# Fitting a nanobody to a bacterial DUF4242 protein

A glutamine on one of the target's helices sat in the middle of this site, with its amide able to both donate and accept hydrogen bonds. The target was a bacterial DUF4242 domain-containing protein, and the binder was a 125-residue nanobody. The complexes were all modeled, so every structure and outcome here is a prediction rather than a measurement.

Target sequence: MPRVVFTHAVLDPALWASKHSERVTAFASWGTNVVDYLSADGGDTVAVSVDVHDLAAMQAALGSPEIAAAKQAHGVVEPITMLVEQG

Starting nanobody: DVQLVESGGGSVQAGGSLRLSCAASGKIRRILVMGWFRQAPGKEREGVAAGLTASPSTYYADSVKGRFTVSLDNAENTVYLQMNSLKPEDTALYYCAALATTVDSEYVGDFSNYWGQGTQVTVSS

Co-folded model of the target and the binder:
């Protein structure tokens, strides 16, 4: 079960952090252990990690309109970098 | 743009084997995930198997574990599905999908899903 990290800029780090439970719900069909990361210097870079138990469902979700709407509502600024745990 | 072309479908008797192939082509910057989905008549499409390009991690639906093997050839942007011990309930239209970024994307949202048109697998009892 790979751990995956998405890292990107945000318009408002506090707003993004306040949406943690929405990310948990959005990822629930394919991922668990959702963890948020904020920049140590208070900057606009954030990350979220998730344990992926259904890689096919993650693949389908990441290209979906539901995830696109969540990115906008959470103030995500692209590009998004996806990192994969090195086994 | 990115195009996916599946091949290898067909008809077999229960207990038989098939190998599906899917090649991605076009303006690919990077493929992140390649996988297989299937849809039987009157049912929702379901994920069958998938692999990450950056690690050896793979996923299988419970119904196919131990019978199907997904593999990726990153150099050829190709995913395979080896299907062994086929059962009548494996009968479906099998789709290849890729989560990828392209070299000429003008829009935010680096990841997009690309889908093949599907290849039919029919398993008779």
């Amino acid at each position: 079960m790979p751990r995956v990290v998405f890292t990107h800029a945000v318009l408002d780090p506090a707003l993004w952090a306040s949406k943690h439970s929405e990310r948990v719900t959005a990822f629930a069909s394919w991922g668990t252990n959702v963890v948020d990361y904020l920049s140590a210097d208070g900057g606009d870079t954030v990350a979220v990690s998730v344990d992926v138990h259904d890689l096919a469902a993650m693949q389908a979700a990441l290209g979906s309109p539901e995830i696109a709407a969540a990115k906008q509502a959470h103030g995500v600024v692209e590009p998004i970098t996806m990192l994969v745990e090195q086994g | 743009d990115v195009q996916l072309v599946e091949s290898g479908g067909g008809s077999v008797q229960a207990g038989g084997s098939l190998r599906l192939s899917c090649a991605a082509s076009g303006k690919i910057r990077r493929i992140l995930v390649m996988g297989w989905f299937r849809q039987a008549p009157g049912k929702e499409r379901e994920g069958v198997a998938a692999g990450l390009t950056a690690s050896p991690s793979t996923y299988y639906a419970d119904s196919v574990k131990g019978r199907f093997t997904v593999s990726l050839d990153n150099a050829e942007n190709t995913v395979y599905l080896q299907m062994n011990s086929l059962k009548p309930e494996d009968t479906a239209l099998y789709y290849c999908a890729a989560l990828a970024t392209t070299v000429d994307s003008e829009y935010v949202g680096d990841f997009s899903n690309y889908w093949g048109q599907g290849t039919q697998v029919t398993v008779s009892s």

Numbering runs sequentially along each chain, with no antibody scheme. The glutamine was target Q59, and the starting nanobody met it with V33, F37, A97 and N113. Nearby lay hydrophobic target residues such as L55, L62 and V84, and the acidic D54 and E78. Each step made two changes to the running best, always on the binder.

## 1. S57G and L99I

With S57G and L99I, the design ranked lower than the start. In CDR2, S57 had rested against target P2, whereas glycine only grazed target L55. In CDR3, L99 had met target L62, but isoleucine, which branches nearer the backbone, met target Q59 instead. Either lost contact could have mattered, and neither change was kept.

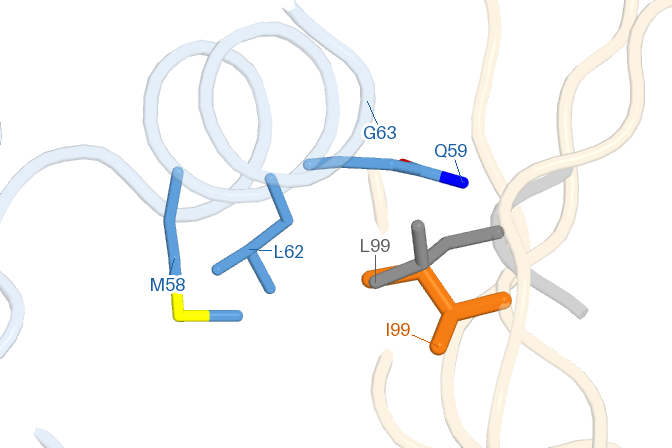
L99I near target M58, Q59, L62 and G63, with the old side chain gray, the new one orange and target residues blue. Dashes in these pictures mark polar contacts in a single prediction; some don't hold up in repeat predictions, and the text doesn't count them.

## 2. S55W and Y59D

S55W and Y59D left the ranking about level. Both were in CDR2, where tryptophan turned a glancing touch on target V84 into real contact. Binder Y59 had hydrogen-bonded to target D54 and lain along target D54, L55 and A56. Aspartate bonded to the backbone of target L55 but put like charges close together at D54. Gains and losses may have canceled, and the start remained the running best.

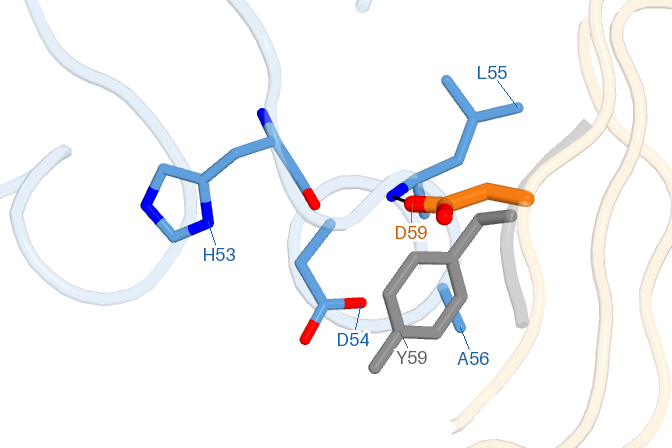
Y59D beside target H53, D54, L55 and A56.

## 3. A97H and D110W

The predicted effect of A97H and D110W was strongly negative. In CDR3, A97 had made a backbone hydrogen bond to target Q59, and D110 had sat near the like charge of target E78. The variant could not be placed reliably, so its contacts were unknown. Crowding by either larger ring was one possibility. Both changes were dropped.

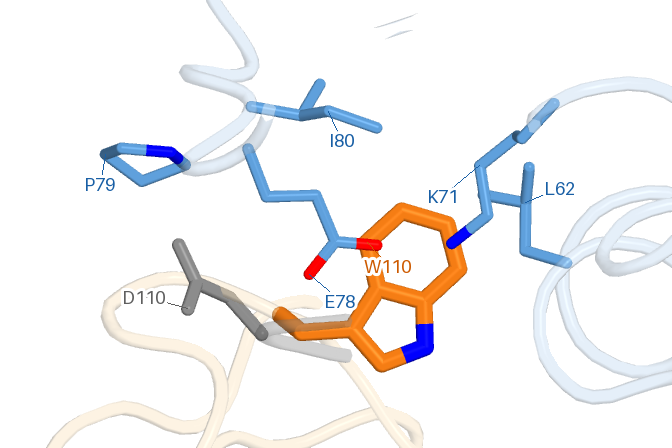
D110W laid onto the earlier design's pose, near target L62, K71, E78, P79 and I80.

## 4. V33P and G51Y

V33P with G51Y ranked far lower and was discarded. V33 in CDR1 had touched target L55 and Q59, while G51 in CDR2 had only skimmed L55. No trustworthy complex emerged. Proline restricts the backbone and tyrosine needs much more room than glycine, so either might have distorted the binding face.

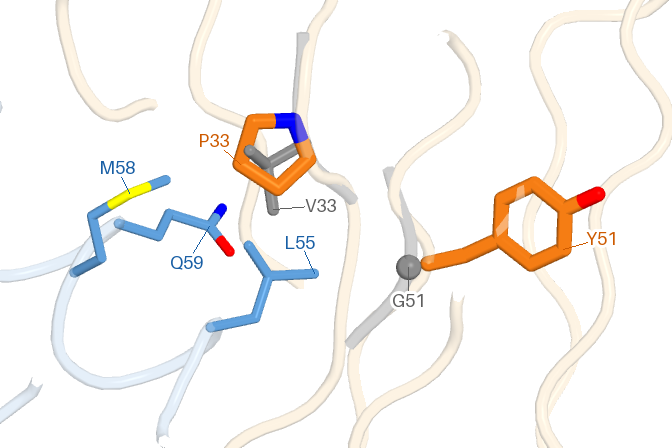
V33P and G51Y near target L55, M58 and Q59.

## 5. Y107V and N113L

Y107V and N113L, both in CDR3, ranked higher and became the running best. N113 had hydrogen-bonded to the backbone of target Q59 and A60. Leucine gave up those bonds and lay against target Q59, A60 and G63, while binder V33 gained a backbone bond to Q59 and lost contact with target L55. Y107 had hardly reached target E78, and valine had no consistent partner in this model.

Alanine and glycine leave a flat patch on a helix, which plausibly suited leucine, although the two changes shared the result.

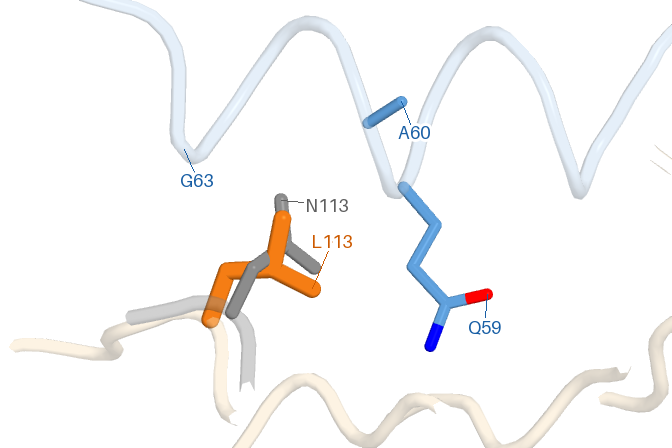
N113L against target Q59, A60 and G63.

## 6. V33I and A54G

For V33I and A54G, the predicted effect was negative. Isoleucine kept the backbone bond to target Q59 and also reached target L55. Glycine lost the faint contact A54 had made with target V84, and binder F111 came away from target F6. A more flexible CDR2 might have outweighed the added contact. The step 5 design stayed in place.

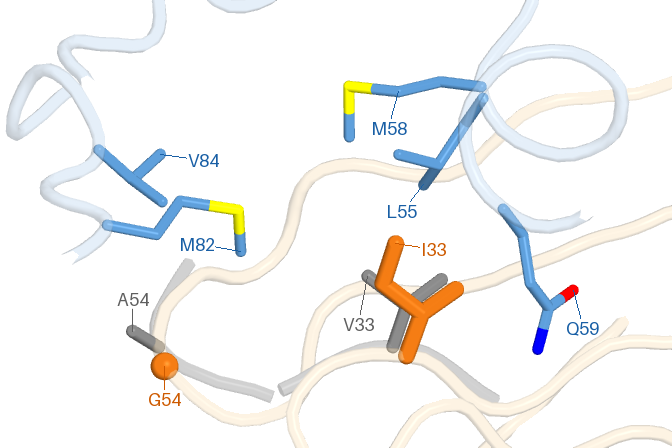
V33I and A54G near target L55, M58, Q59, M82 and V84.

## 7. Y59H and L99Q

The design ranked much lower with Y59H and L99Q, and neither was retained. Its pose was too uncertain to read. Histidine is shorter than the tyrosine that had bonded to target D54, and glutamine put a polar group where leucine had met target L62. Either could have been a poorer match.

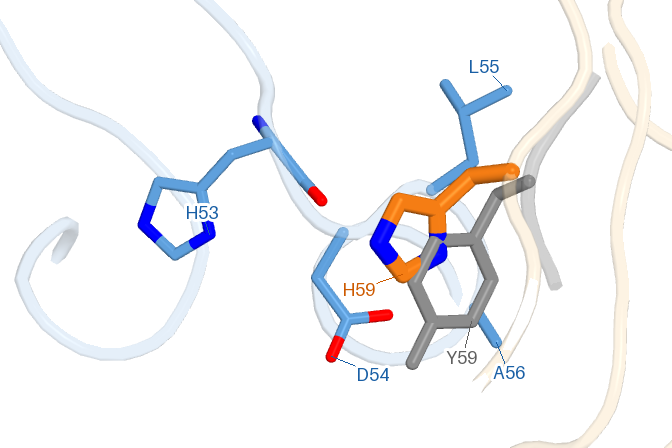
Y59H beside target H53, D54, L55 and A56.

## 8. L52F and L113N

L52F and L113N made no real difference to the ranking, so the running best stood. L52 in CDR2 had touched target P2, L55 and V84, and phenylalanine extended this to target V4 and M58. The restored asparagine hydrogen-bonded to target Q59 but lacked leucine's contacts with A60 and G63, and binder V33 lost its backbone bond to Q59. A gain from the ring may have offset a loss at 113.

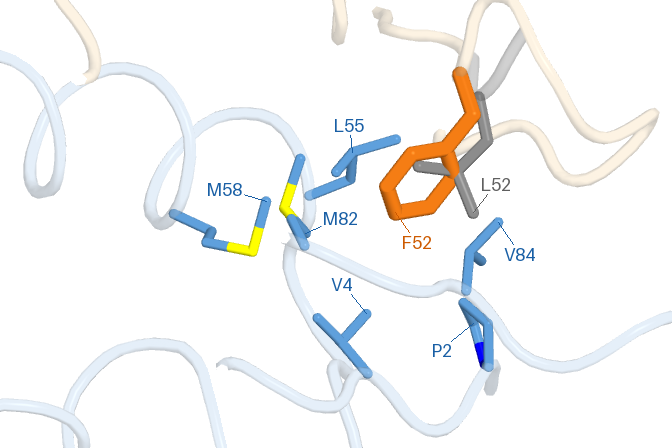
L52F among target P2, V4, L55, M58, M82 and V84.

## 9. V33I and D110S

The predicted effect of V33I and D110S was positive, and both were carried forward. Isoleucine engaged target Q59 just as valine had. The visible difference was at binder 110, where aspartate had pressed against the negative charge of target E78 and serine hydrogen-bonded to it instead. Trading repulsion for a hydrogen bond was the likelier explanation, though it was not tested alone.

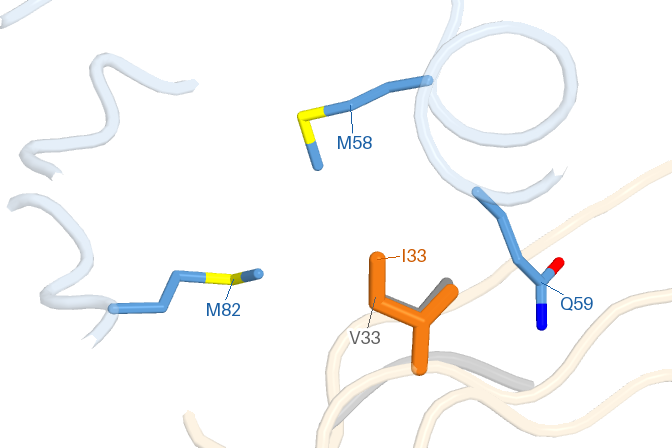
V33I near target M58, Q59 and M82.

## 10. I33A and Y59F

I33A and Y59F ranked below the new running best and were set aside. Alanine still touched target Q59, but the backbone bond was gone. Phenylalanine stayed along target D54, L55 and A56, yet lost contact with H53 and had no hydroxyl to bond with D54. Each change removed a hydrogen bond, so either may have contributed.

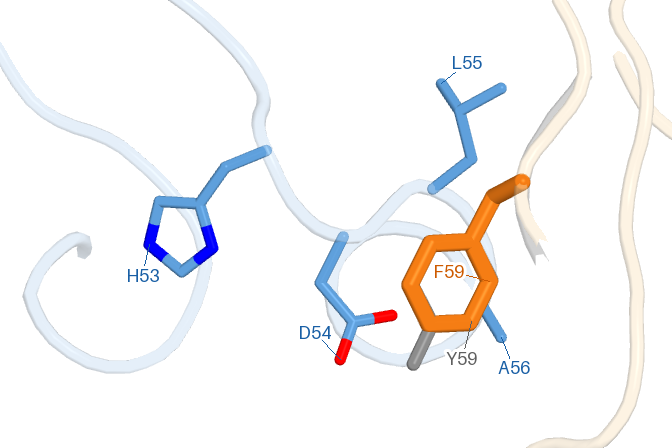
Y59F beside target H53, D54, L55 and A56.

## 11. S57T and Y59R

S57T plus Y59R had a large negative predicted effect and went no further. Binder S57 had met target P2, and binder Y59 had covered target H53 through A56. Arginine might seem a natural partner for target D54, but the variant had no dependable pose in which to check for a salt bridge.

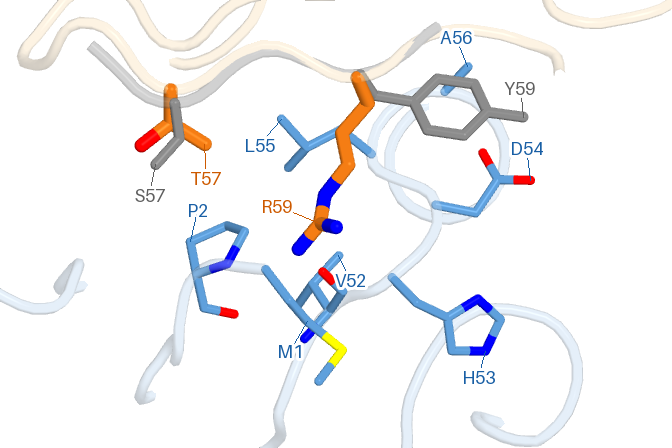
Y59R and S57T laid onto the earlier design's pose, near target M1, P2 and V52 through A56.

## 12. L32T and G51D

Making L32T and G51D ranked the design far lower, and both were abandoned. The contacts did not explain it: threonine in CDR1 still met target M82, and aspartate skimmed target L55 as glycine had. Since G51Y had also been part of a steep drop, binder 51 may have had little room for a side chain.

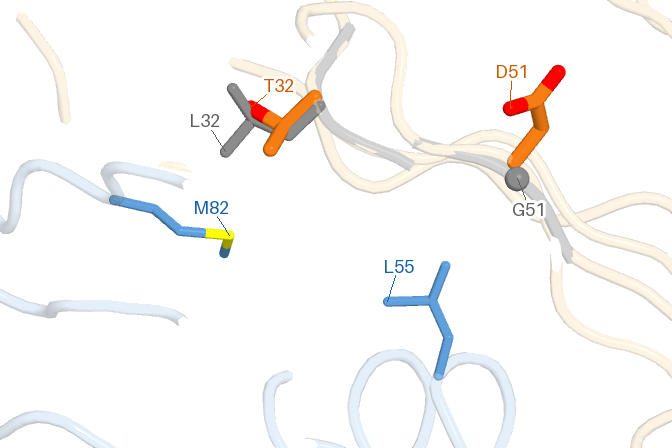
L32T and G51D near target L55 and M82.

## 13. V107S and S110D

V107S and S110D ranked lower, leaving the step 9 design as the running best. In that design, V107 lay against target E78 and P79, whereas serine only brushed E78. Aspartate at 110 replaced the hydrogen bond to E78 with a like-charge encounter. This fitted the reading of step 9, although the loss of valine could also have counted.

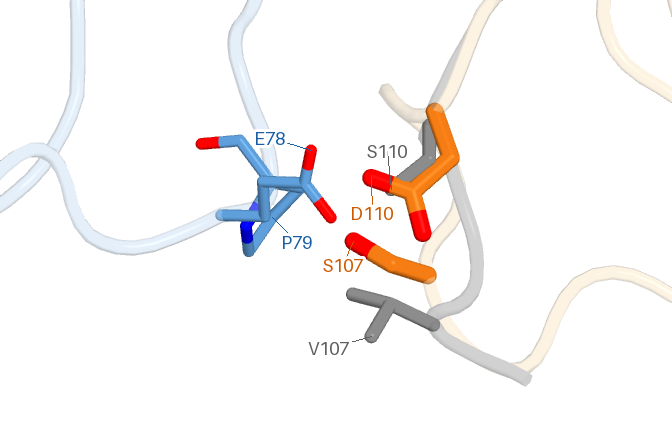
S110D and V107S near target E78 and P79.

## 14. L52F and V108P

L52F and V108P ranked higher, and the running best took both. Phenylalanine kept leucine's contacts with target L55 and V84 but not P2, and binder S55 settled against V84. Proline in CDR3, like valine, only grazed target P79. The wider reach seen in step 8 did not recur, so contacts alone did not account for the gain. The ring may have fitted more snugly, or proline may have steadied the loop.

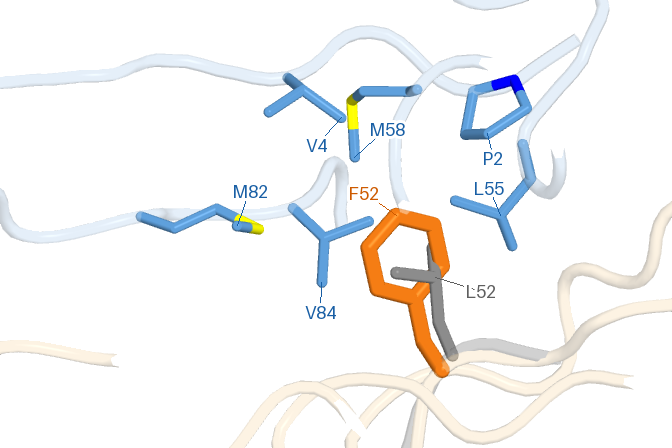
L52F among target P2, V4, L55, M58, M82 and V84.

## 15. Y59L and V107A

The predicted effect was negative for Y59L and V107A, so neither stayed. Leucine picked up target P2 and V52, but lost A56 and the hydrogen bond to D54. Alanine no longer reached target P79 and scarcely met E78, much like serine in step 13. The new contacts apparently did not make up for those losses.

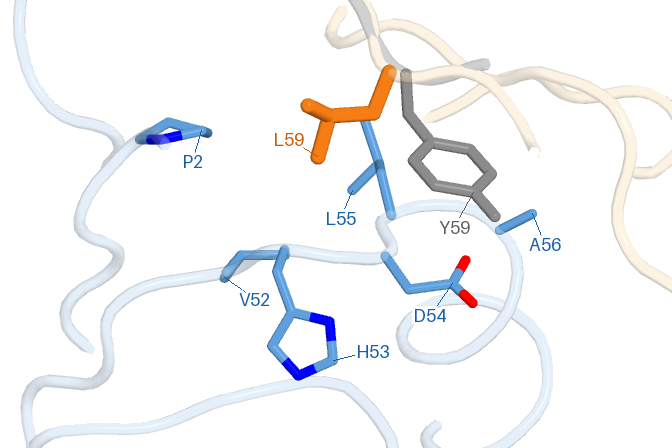
Y59L near target P2, V52, H53, D54, L55 and A56.

## 16. A50F and S57L

A50F and S57L, both in CDR2, ranked much lower and were not adopted. Phenylalanine added target Q59 to alanine's contacts with L55 and A56, and leucine reached beyond target P2 to E85 and G87. However, binder I33 lost its backbone bond to Q59 and its contact with target M82, and framework F37 left target A60. The extra bulk may have pushed the partners out of register.

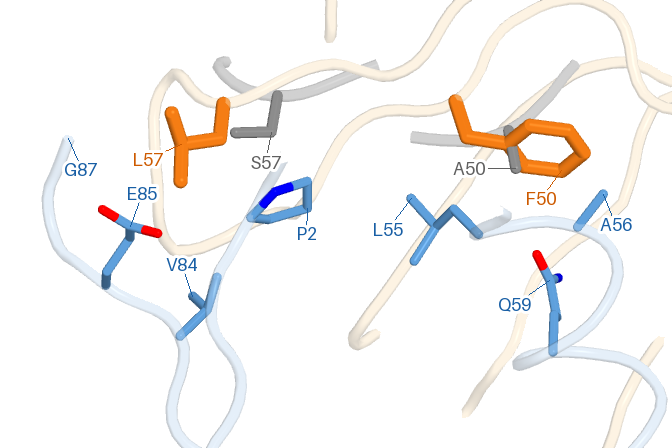
A50F and S57L near target P2, L55, A56, Q59, V84, E85 and G87.

## 17. G35A and Y59R

With G35A and Y59R, the predicted effect was sharply negative, and the running best was unchanged. G35 in CDR1 had lain just within reach of target Q59, so even a methyl group might have crowded it. As in step 11, arginine replaced the tyrosine bonded to target D54 and no credible pose resulted. The repeat cast suspicion on arginine without isolating it.

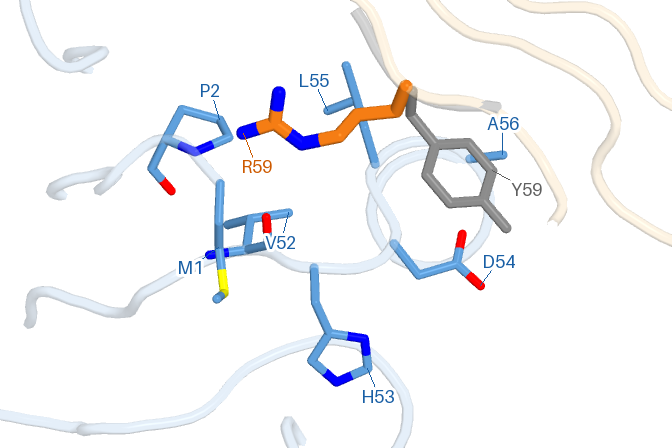
Y59R laid onto the earlier design's pose, near target M1, P2 and V52 through A56.

## 18. I33R and S110P

I33R and S110P ranked far lower and were left out. The variant's placement was unreliable. I33 had sat among target L55, Q59 and M82, a largely nonpolar setting that probably suited a long charged side chain poorly. Proline also lacked the hydroxyl that serine had offered to target E78.

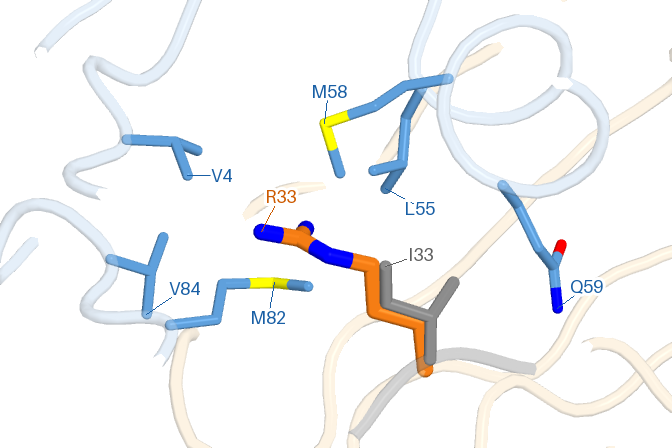
I33R laid onto the earlier design's pose, near target V4, L55, M58, Q59, M82 and V84.

## What the target wanted from a binder

The best design overall came from step 14 and carried V33I, L52F, Y107V, V108P, D110S and N113L. It ranked far higher than the start, and its interface was predicted with confidence.

Final nanobody: DVQLVESGGGSVQAGGSLRLSCAASGKIRRILIMGWFRQAPGKEREGVAAGFTASPSTYYADSVKGRFTVSLDNAENTVYLQMNSLKPEDTALYYCAALATTVDSEVPGSFSLYWGQGTQVTVSS

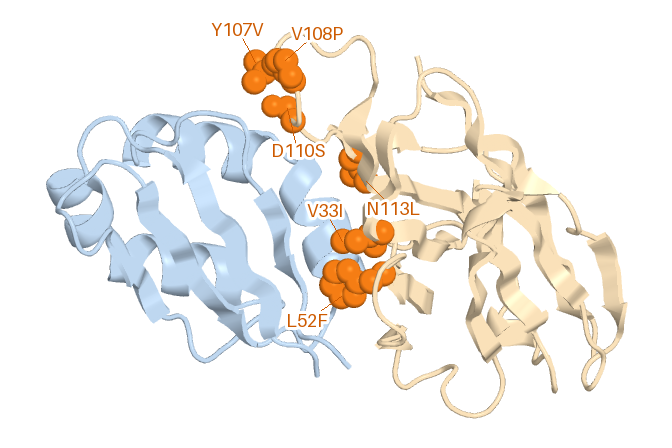
The whole final complex, with the target pale blue, the binder pale orange and side chains that differ from the start as orange spheres.

Because changes came in pairs, the lessons for single positions were inferences. Around target Q59, the predictions favored backbone hydrogen bonds from binder 33 and 97, medium-sized aliphatic side chains at 33 and 113, and small residues at 35, 50, 51 and 97. Hydrophobic residues covered the nonpolar surface: binder F52 met target L55 and V84, F37 met A56 and A60, L99 met L62, L32 met M82, and F111 met L62, I80 and M82.

At the acidic edges, the predictions favored neutral hydrogen-bond donors, with binder Y59 facing target D54 and S110 facing E78. No variant lacking that tyrosine ranked higher, though aspartate held level alongside S55W. Valine at binder 107 appeared preferable to serine or alanine beside target P79.

The predictions argued against a negative charge next to target E78, arginine at binder 33 or 59, proline at 33 or 110, and added bulk at the small positions near the helix. Extra contacts were no guarantee of a higher rank, particularly when existing hydrogen bonds were lost along the way.